Side-chain swaps in a minibinder against a bacterial DUF3793 domain-containing protein

Target sequence: MSEDLLIHHCSPTLAGIKTGNLFSCACPSRKDLTRDLCRLNKKLVPKGIRVLPLRVRKGRALIYAYRPNALESDLTDHRARALLLKYGYVPENLNGCVVHLIHRLRSEGEFPHEIGLFLSYPPEDVLGFICNRACNHKCVGCWKVYGDEQAARSIFEKYEMCSKIYSRQWQQGKSIEQLTVAG

Starting binder: MKETKEEKFDRLSEKALEAIMEAIDMSEEEALKFMAKTEKELRKEFGEEWTDEMRRLFGMLLFGA

Predicted starting complex, target first:
């Protein structure tokens, strides 16, 4: 678990234009992962970012990097709140929502598609995905779009441009601290 | 000798992440009880230095209190 994985997978969150990013990585040792996450959070927590493991299983870890203030704001949306309540979340308790998500991911049932609400996906697209079981969407990028197609395409382009810029600056020797917007 | 603010955040961050790594495999009920216990232990350890800022950081790095 290293800084280059965050640059590669989480640049929009580091840049402050996305609430959170989610990615999977190899985890041969939980102790090493914990140490690596401590080192990452030492650099990123002062910038307003948290990096947490949501699941560690079969030598793989699911990593969530996010901005708690942005997530809190995203979860004030009434449609997001209604969807969260349906799946047993308490939207007023941000840390409790993250805890509940961890346990939703352990479920033997279907993958918790409401996770899109933790990743800045528009609530209408999250709901559309769930209701249509990933069919009948208007376009695809970081997520499947059921709402405003033109707005979503603009966002996908913004995220892609951000990732290219961050990857280039990382290769040129910029530190993760220099690339992370405080907020 | 007084611990710096950075050293306190490092220590809190390490303990919080260790707790998350342990709690990940617990049931939700067990995890919430474990995290509440962990917060109580850290509150005693830090004493009067346990501020609202440190509580929020702990909660963001762990299951909510």
């Amino acid at each position: 678990m290293s800084e280059d994985l965050l640059i590669h997978h989480c640049s929009p969150t580091l840049a402050g234009i996305k609430t959170g990013n989610l990615f999977s990585c190899a985890c041969p040792s939980r102790k090493d992962l914990t140490r690596d996450l401590c080192r990452l959070n030492k650099k990123l927590v002062p910038k307003g970012i948290r990096v947490l493991p949501l699941r560690v299983r079969k030598g793989r870890a699911l990593i969530y990097a996010y901005r708690p203030n942005a997530l809190e704001s995203d979860l004030t949306d009434h449609r997001a709140r209604a969807l969260l309540l349906k799946y047993g979340y308490v939207p007023e308790n941000l840390n409790g929502c993250v805890v509940h998500l961890i346990h939703r991911l352990r479920s033997e049932g279907e993958f918790p598609h409401e996770i899109g609400l933790f990743l800045s996906y528009p609530p209408e697209d999250v709901l559309g995905f769930i209701c249509n079981r990933a069919c009948n969407h208007k376009c695809v990028g970081c997520w499947k779009v059921y709402g405003d197609e033109q707005a979503a395409r603009s966002i996908f382009e913004k995220y892609e441009m951000c990732s290219k810029i961050y990857s280039r600056q990382w290769q040129q020797g910029k530190s993760i601290e220099q690339l992370t917007v405080a907020g | 000798m007084k611990e710096t603010k950075e050293e306190k955040f490092d220590r809190l961050s390490e303990k919080a992440l260790e707790a998350i790594m342990e709690a990940i495999d617990m049931s939700e009920e067990e995890a919430l009880k474990f995290m509440a216990k962990t917060e109580k232990e850290l509150r005693k350890e830090f004493g009067e230095e346990w501020t609202d800022e440190m509580r929020r950081l702990f909660g963001m790095l762990l299951f909510g209190a």

All structures and effects here are computed rather than measured, resting on a prediction model's assessment of the interface.

1. The binder takes the swaps M26Y and G64Q, both in loops. M26 has a backbone hydrogen bond with target R106, while G64 grazes target N95, G96 and V99. Predicted affinity falls, and the model cannot place the variant reliably. The starting binder remains the parent sequence, the design each trial builds on and is compared with.

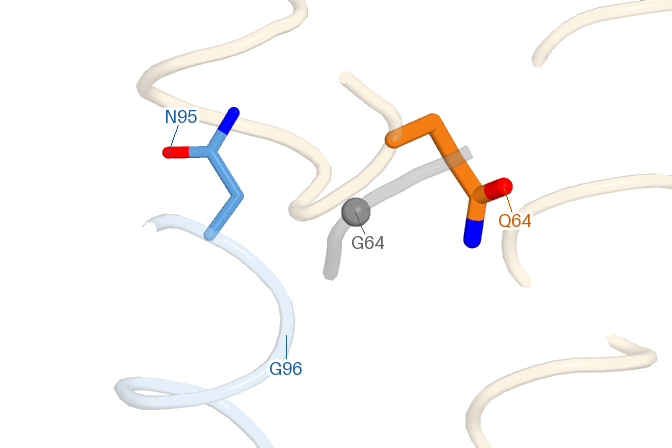
G64Q near target N95 and G96, with the old residue in gray, the new one in orange and target residues in blue. These views use one predicted model apiece and draw its polar contacts as dashes; a bond that most other predictions lack is treated as absent in the text.

2. This trial combines I20G, S27E and E28I. I20, in the binder's first helix, rests on target P53, and loop residue S27 brushes target H103 and R106. E28, in the second helix, hydrogen-bonds to target H100 and lies against H103. Computed binding goes down, leaving no dependable structure. Glycine may loosen the helix, and isoleucine cannot supply glutamate's hydrogen bond.

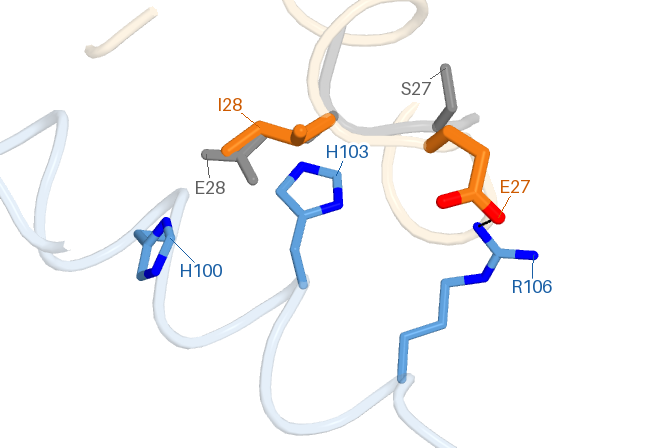
E28I and S27E beside target H100, H103 and R106.

3. I20A and I24S change two binder isoleucines, a helical turn apart, that both touch target P53. The modelled interaction gets weaker. The new contacts are uncertain, but both replacements are smaller and probably cover less of the target's nonpolar strand surface.

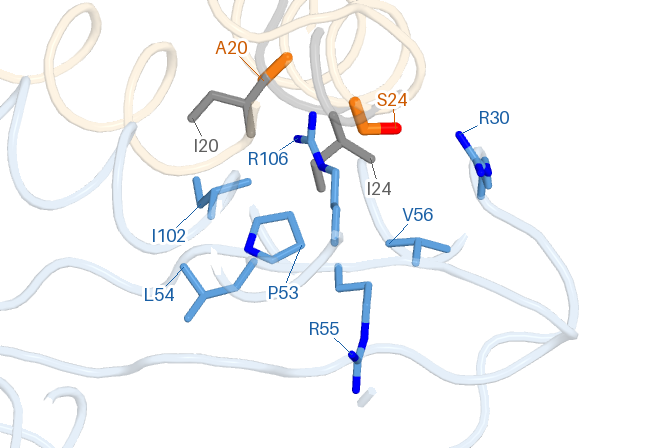
I24S and I20A with target P53, L54, R55 and V56.

4. I24R alters the same contact with target P53, while L62P replaces a loop residue that skims target N95 and V99. The variant is expected to be a weaker binder and has no clear placement. Arginine may be repelled by nearby target R30 and R55, though the proline could also contribute.

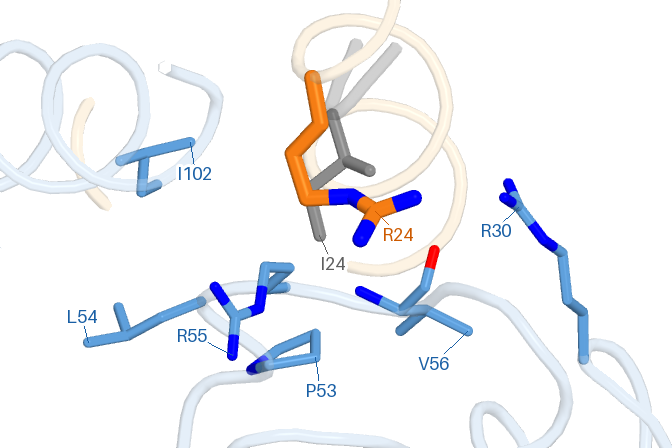
I24R among target R30, P53, R55 and I102.

5. I24S, facing target P53, is paired with F58Y, at a third-helix position without lasting target contact. Predicted affinity falls, and no trustworthy complex emerges. The serine shared with trial 3 is a plausible cause, although neither trial tests it alone.

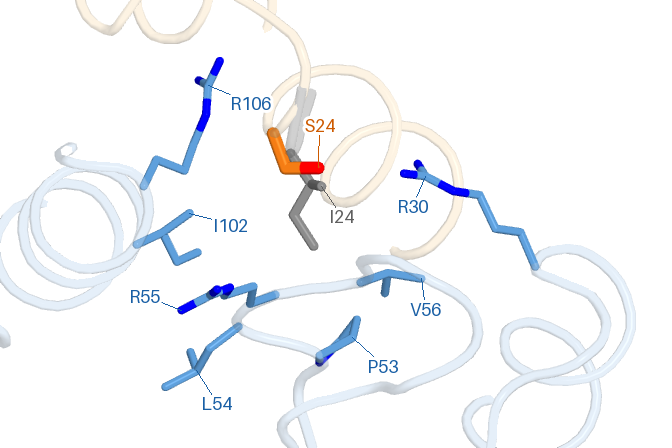
I24S opposite target P53, L54 and R55.

6. E6W and E28F exchange two binder glutamates for aromatics. E6 forms a salt bridge with target K42, and E28 meets target H100 and H103. Computed binding goes down. The geometry is unresolved, but these bulky rings lack a carboxylate and would likely forfeit both the salt bridge and the hydrogen bond.

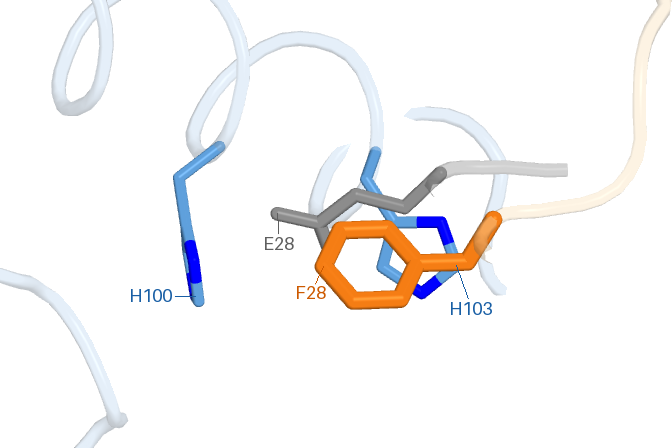
E28F next to target H100 and H103.

7. I24S, at the contact with target P53, now comes with M60K. M60, in the binder's third helix, nestles against target R50 and P68 and has a backbone hydrogen bond with Y66. The modelled interaction gets weaker, with no reliable arrangement to inspect. Besides shrinking position 24, the swaps may put an unwelcome positive charge beside target R50.

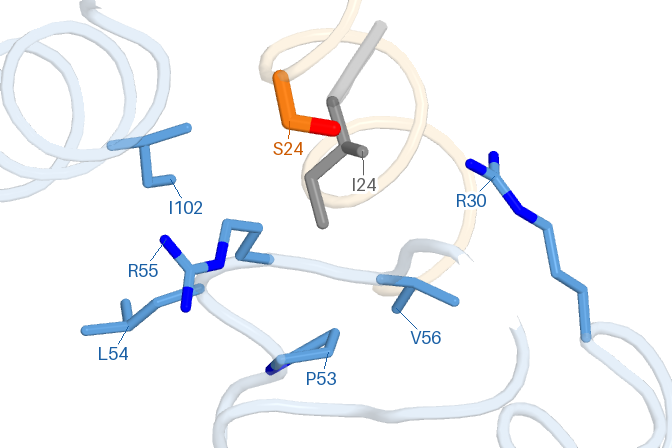
I24S with target P53, V56 and I102.

8. The swaps are E18S, D25Y and E28L. Binder E18 lightly touches target T34, D25 forms a salt bridge with target R30 and a backbone hydrogen bond with R106, and E28 engages target H100 and H103. Predicted affinity falls, and the binder's position is uncertain. Removing three acidic side chains may suit this arginine-rich surface poorly.

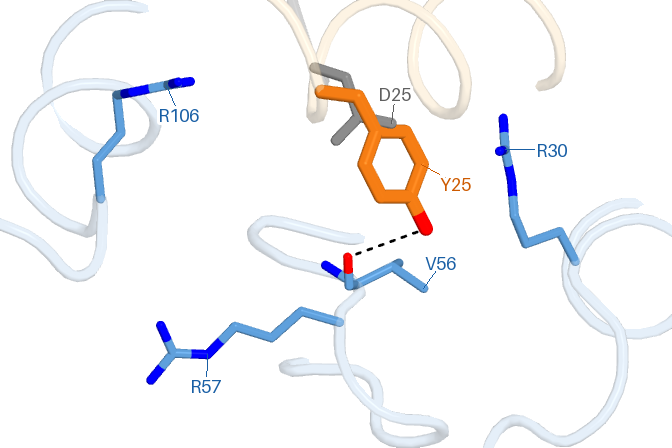
D25Y near target R30, V56, R57 and R106.

9. A31H and F63P alter two binder residues with little target contact: A31, in the second helix, has no consistent partner, and loop residue F63 just reaches target N95. Computed binding goes up sharply, and this variant becomes the parent sequence. H31 lies against target V99 and H103 and hydrogen-bonds to H103, while P63 only grazes target N93. Elsewhere, binder I24 gains target L54 and R55, though binder E14 loses target C38. Histidine plausibly fills a gap with a ring that can both pack and bond, but proline may also help by stiffening the tail.

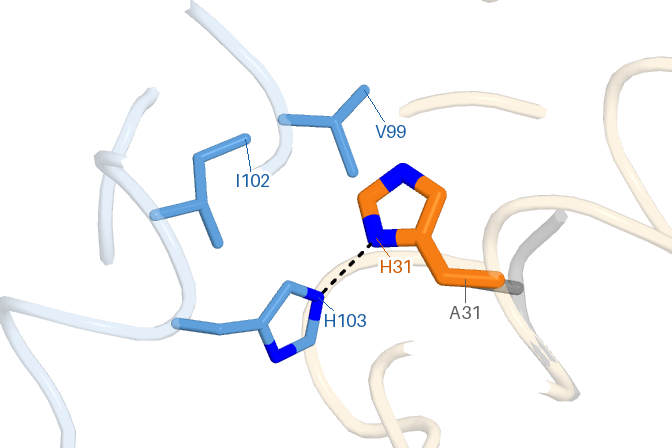
A31H with target V99, I102 and H103.

10. Next come I24L and L32Y. In the new parent, I24 covers target P53, L54 and R55, and L32 touches target V99. Predicted affinity is essentially unchanged, so neither swap is kept. L24 holds the same contacts and adds target I102, while Y32 still meets V99. Both sites seem to tolerate these large replacements.

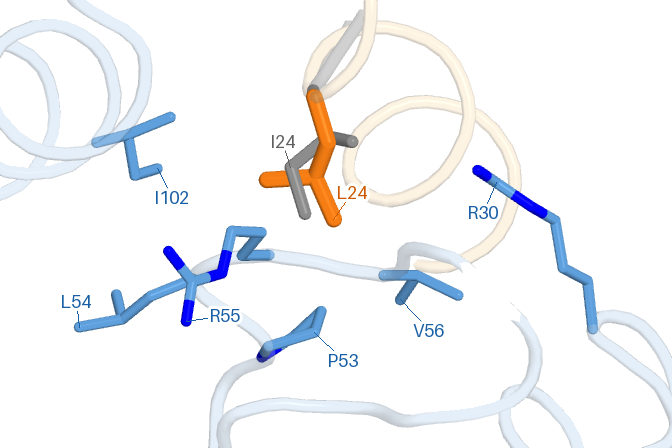
I24L beside target P53, L54, R55 and I102.

11. L17V changes a first-helix residue that sits against target L37 and C38, and R56D changes a third-helix residue that brushes target V45, P46 and R50. The modelled interaction gets weaker. V17 keeps leucine's partners and adds target T34, and D56 gains a backbone hydrogen bond with target R50. However, binder E6 and F9 lose their packing against target K42, and binder E53 leaves target P46. These losses may outweigh the local gains.

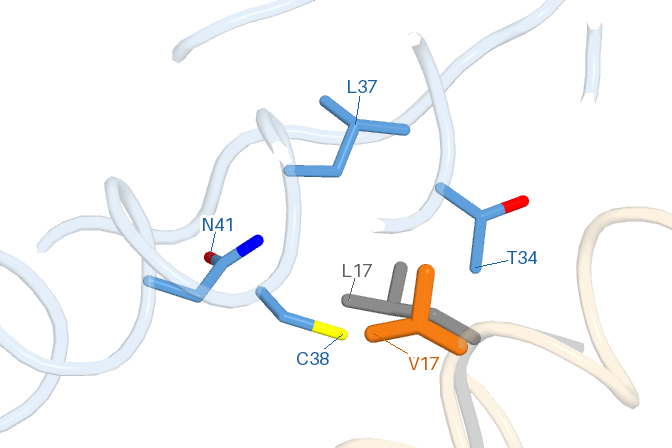
L17V among target T34, L37, C38 and N41.

12. I24S and M60K return on the current parent, where I24 lies along target P53, L54 and R55, and M60 contacts target N41, R50 and L52. Computed binding goes down steeply. The binder shifts, leaving S24 only faintly touching target R106 and K60 skimming target N95. The salt bridge from binder D25 to target R30 also disappears. One or both of the original hydrophobic side chains probably help seat the whole binder.

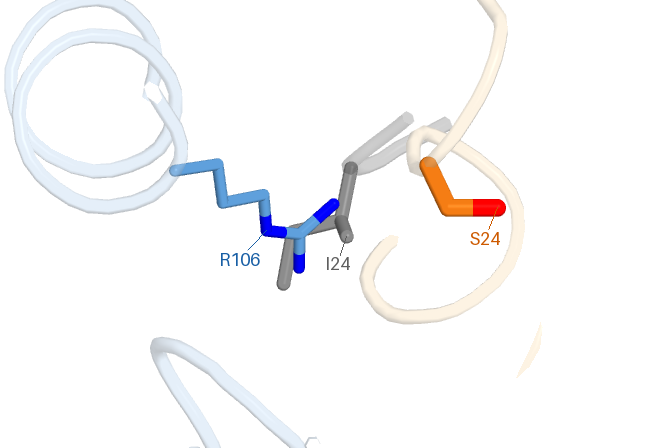
I24S and target R106, with the old binder superimposed on the new pose.

13. This trial makes I24V, E28D and A65S. I24 faces the target strand at P53 to R55, E28 engages target H100 and H103, and the binder's terminal A65 has no regular partner. The result is expected to be a much weaker binder, and the model finds no convincing placement. Valine and aspartate preserve the chemistry but are each a carbon smaller, suggesting that reach matters at one or both sites.

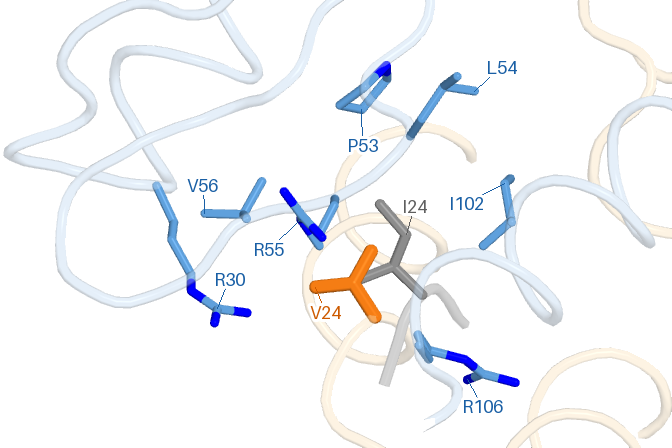
I24V opposite target P53, L54, R55 and I102.

14. I20Q, I24L and L57Y are tried together. Binder I20 touches target P53, I24 spans target P53 to R55, and L57, in the third helix, rests on target V45. Predicted affinity rises, and all three swaps enter the parent sequence. Q20 only brushes target L52 and P53, while L24 adds target V56 and I102. Y57 spreads across target N41, K42 and V45 and hydrogen-bonds to the K42 backbone. Since I24L brings no gain alongside L32Y, the ring and hydroxyl of Y57 are an attractive explanation, but no swap is isolated.

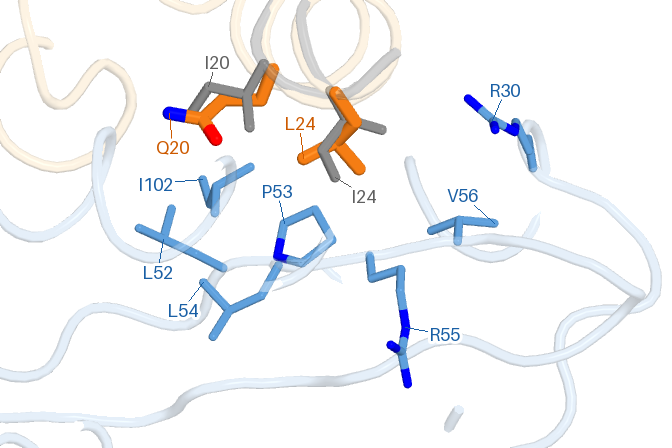
I24L and I20Q along target L52 to V56, with target I102.

15. The swaps are M21L and R56Y. Binder M21 contacts target R30, L33, T34 and P53, whereas R56 has no persistent partner in this parent. The modelled interaction gets stronger, and both swaps are carried forward. L21 stops packing against target R30 but retains a backbone hydrogen bond with it, along with the other contacts. Y56 leans on target V45 and hydrogen-bonds to its backbone. The gain may come from that new attachment, from leucine's lower flexibility, or from both.

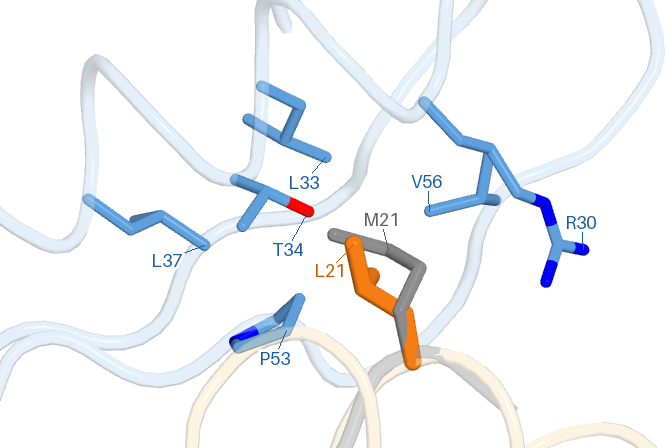
M21L surrounded by target R30, L33, T34 and P53.

16. M26Y and Y56I replace the loop residue bonded to target R106 and the tyrosine on target V45. Computed binding goes down, so the parent sequence stands. Y26 preserves the backbone hydrogen bond, but I56 makes no sustained contact, and binder Q20 and P63 lose packing against target L52 and R50, respectively. Losing tyrosine's reach and hydroxyl is a likely cause, although M26Y also features in the decline in trial 1.

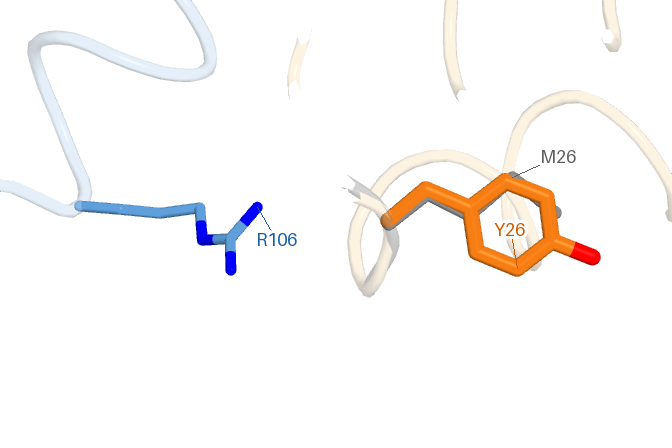
M26Y beside target R106.

The best design comes from trial 15 and carries I20Q, M21L, I24L, A31H, R56Y, L57Y and F63P. Its interface is confidently modelled, and its predicted affinity is far above that of the starting binder.

Final binder: MKETKEEKFDRLSEKALEAQLEALDMSEEEHLKFMAKTEKELRKEFGEEWTDEMRYYFGMLLPGA

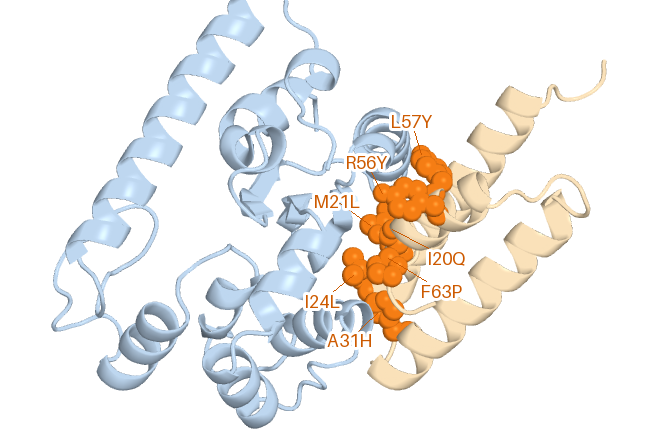
The whole final complex, with the target pale blue, the binder pale orange and side chains that differ from the start as orange spheres.

For this target, the predictions favor a hydrophobic first-helix face, with leucines at binder positions 17, 21 and 24 covering the target helix around L33 to C38 and the strand at P53 to R55. Position 24 accepts leucine or isoleucine, while position 20 can tolerate glutamine. Acidic residues border this face: binder E6 and D10 pair with target K42, D25 with target R30, and E28 with target H100.

They also favor rings that both pack and hydrogen-bond: histidine at binder position 31 against target V99 and H103, and tyrosines at 56 and 57 by the backbone of target V45 and K42. Nearby, binder M60 supplies a long, uncharged side chain that reaches target V45, R50 and P68.

The changes to avoid appear to be a small or charged residue at binder position 24, lysine at 60, and a shorter or nonpolar replacement for E28. Each accompanies weaker predicted binding, though always in combination with other swaps.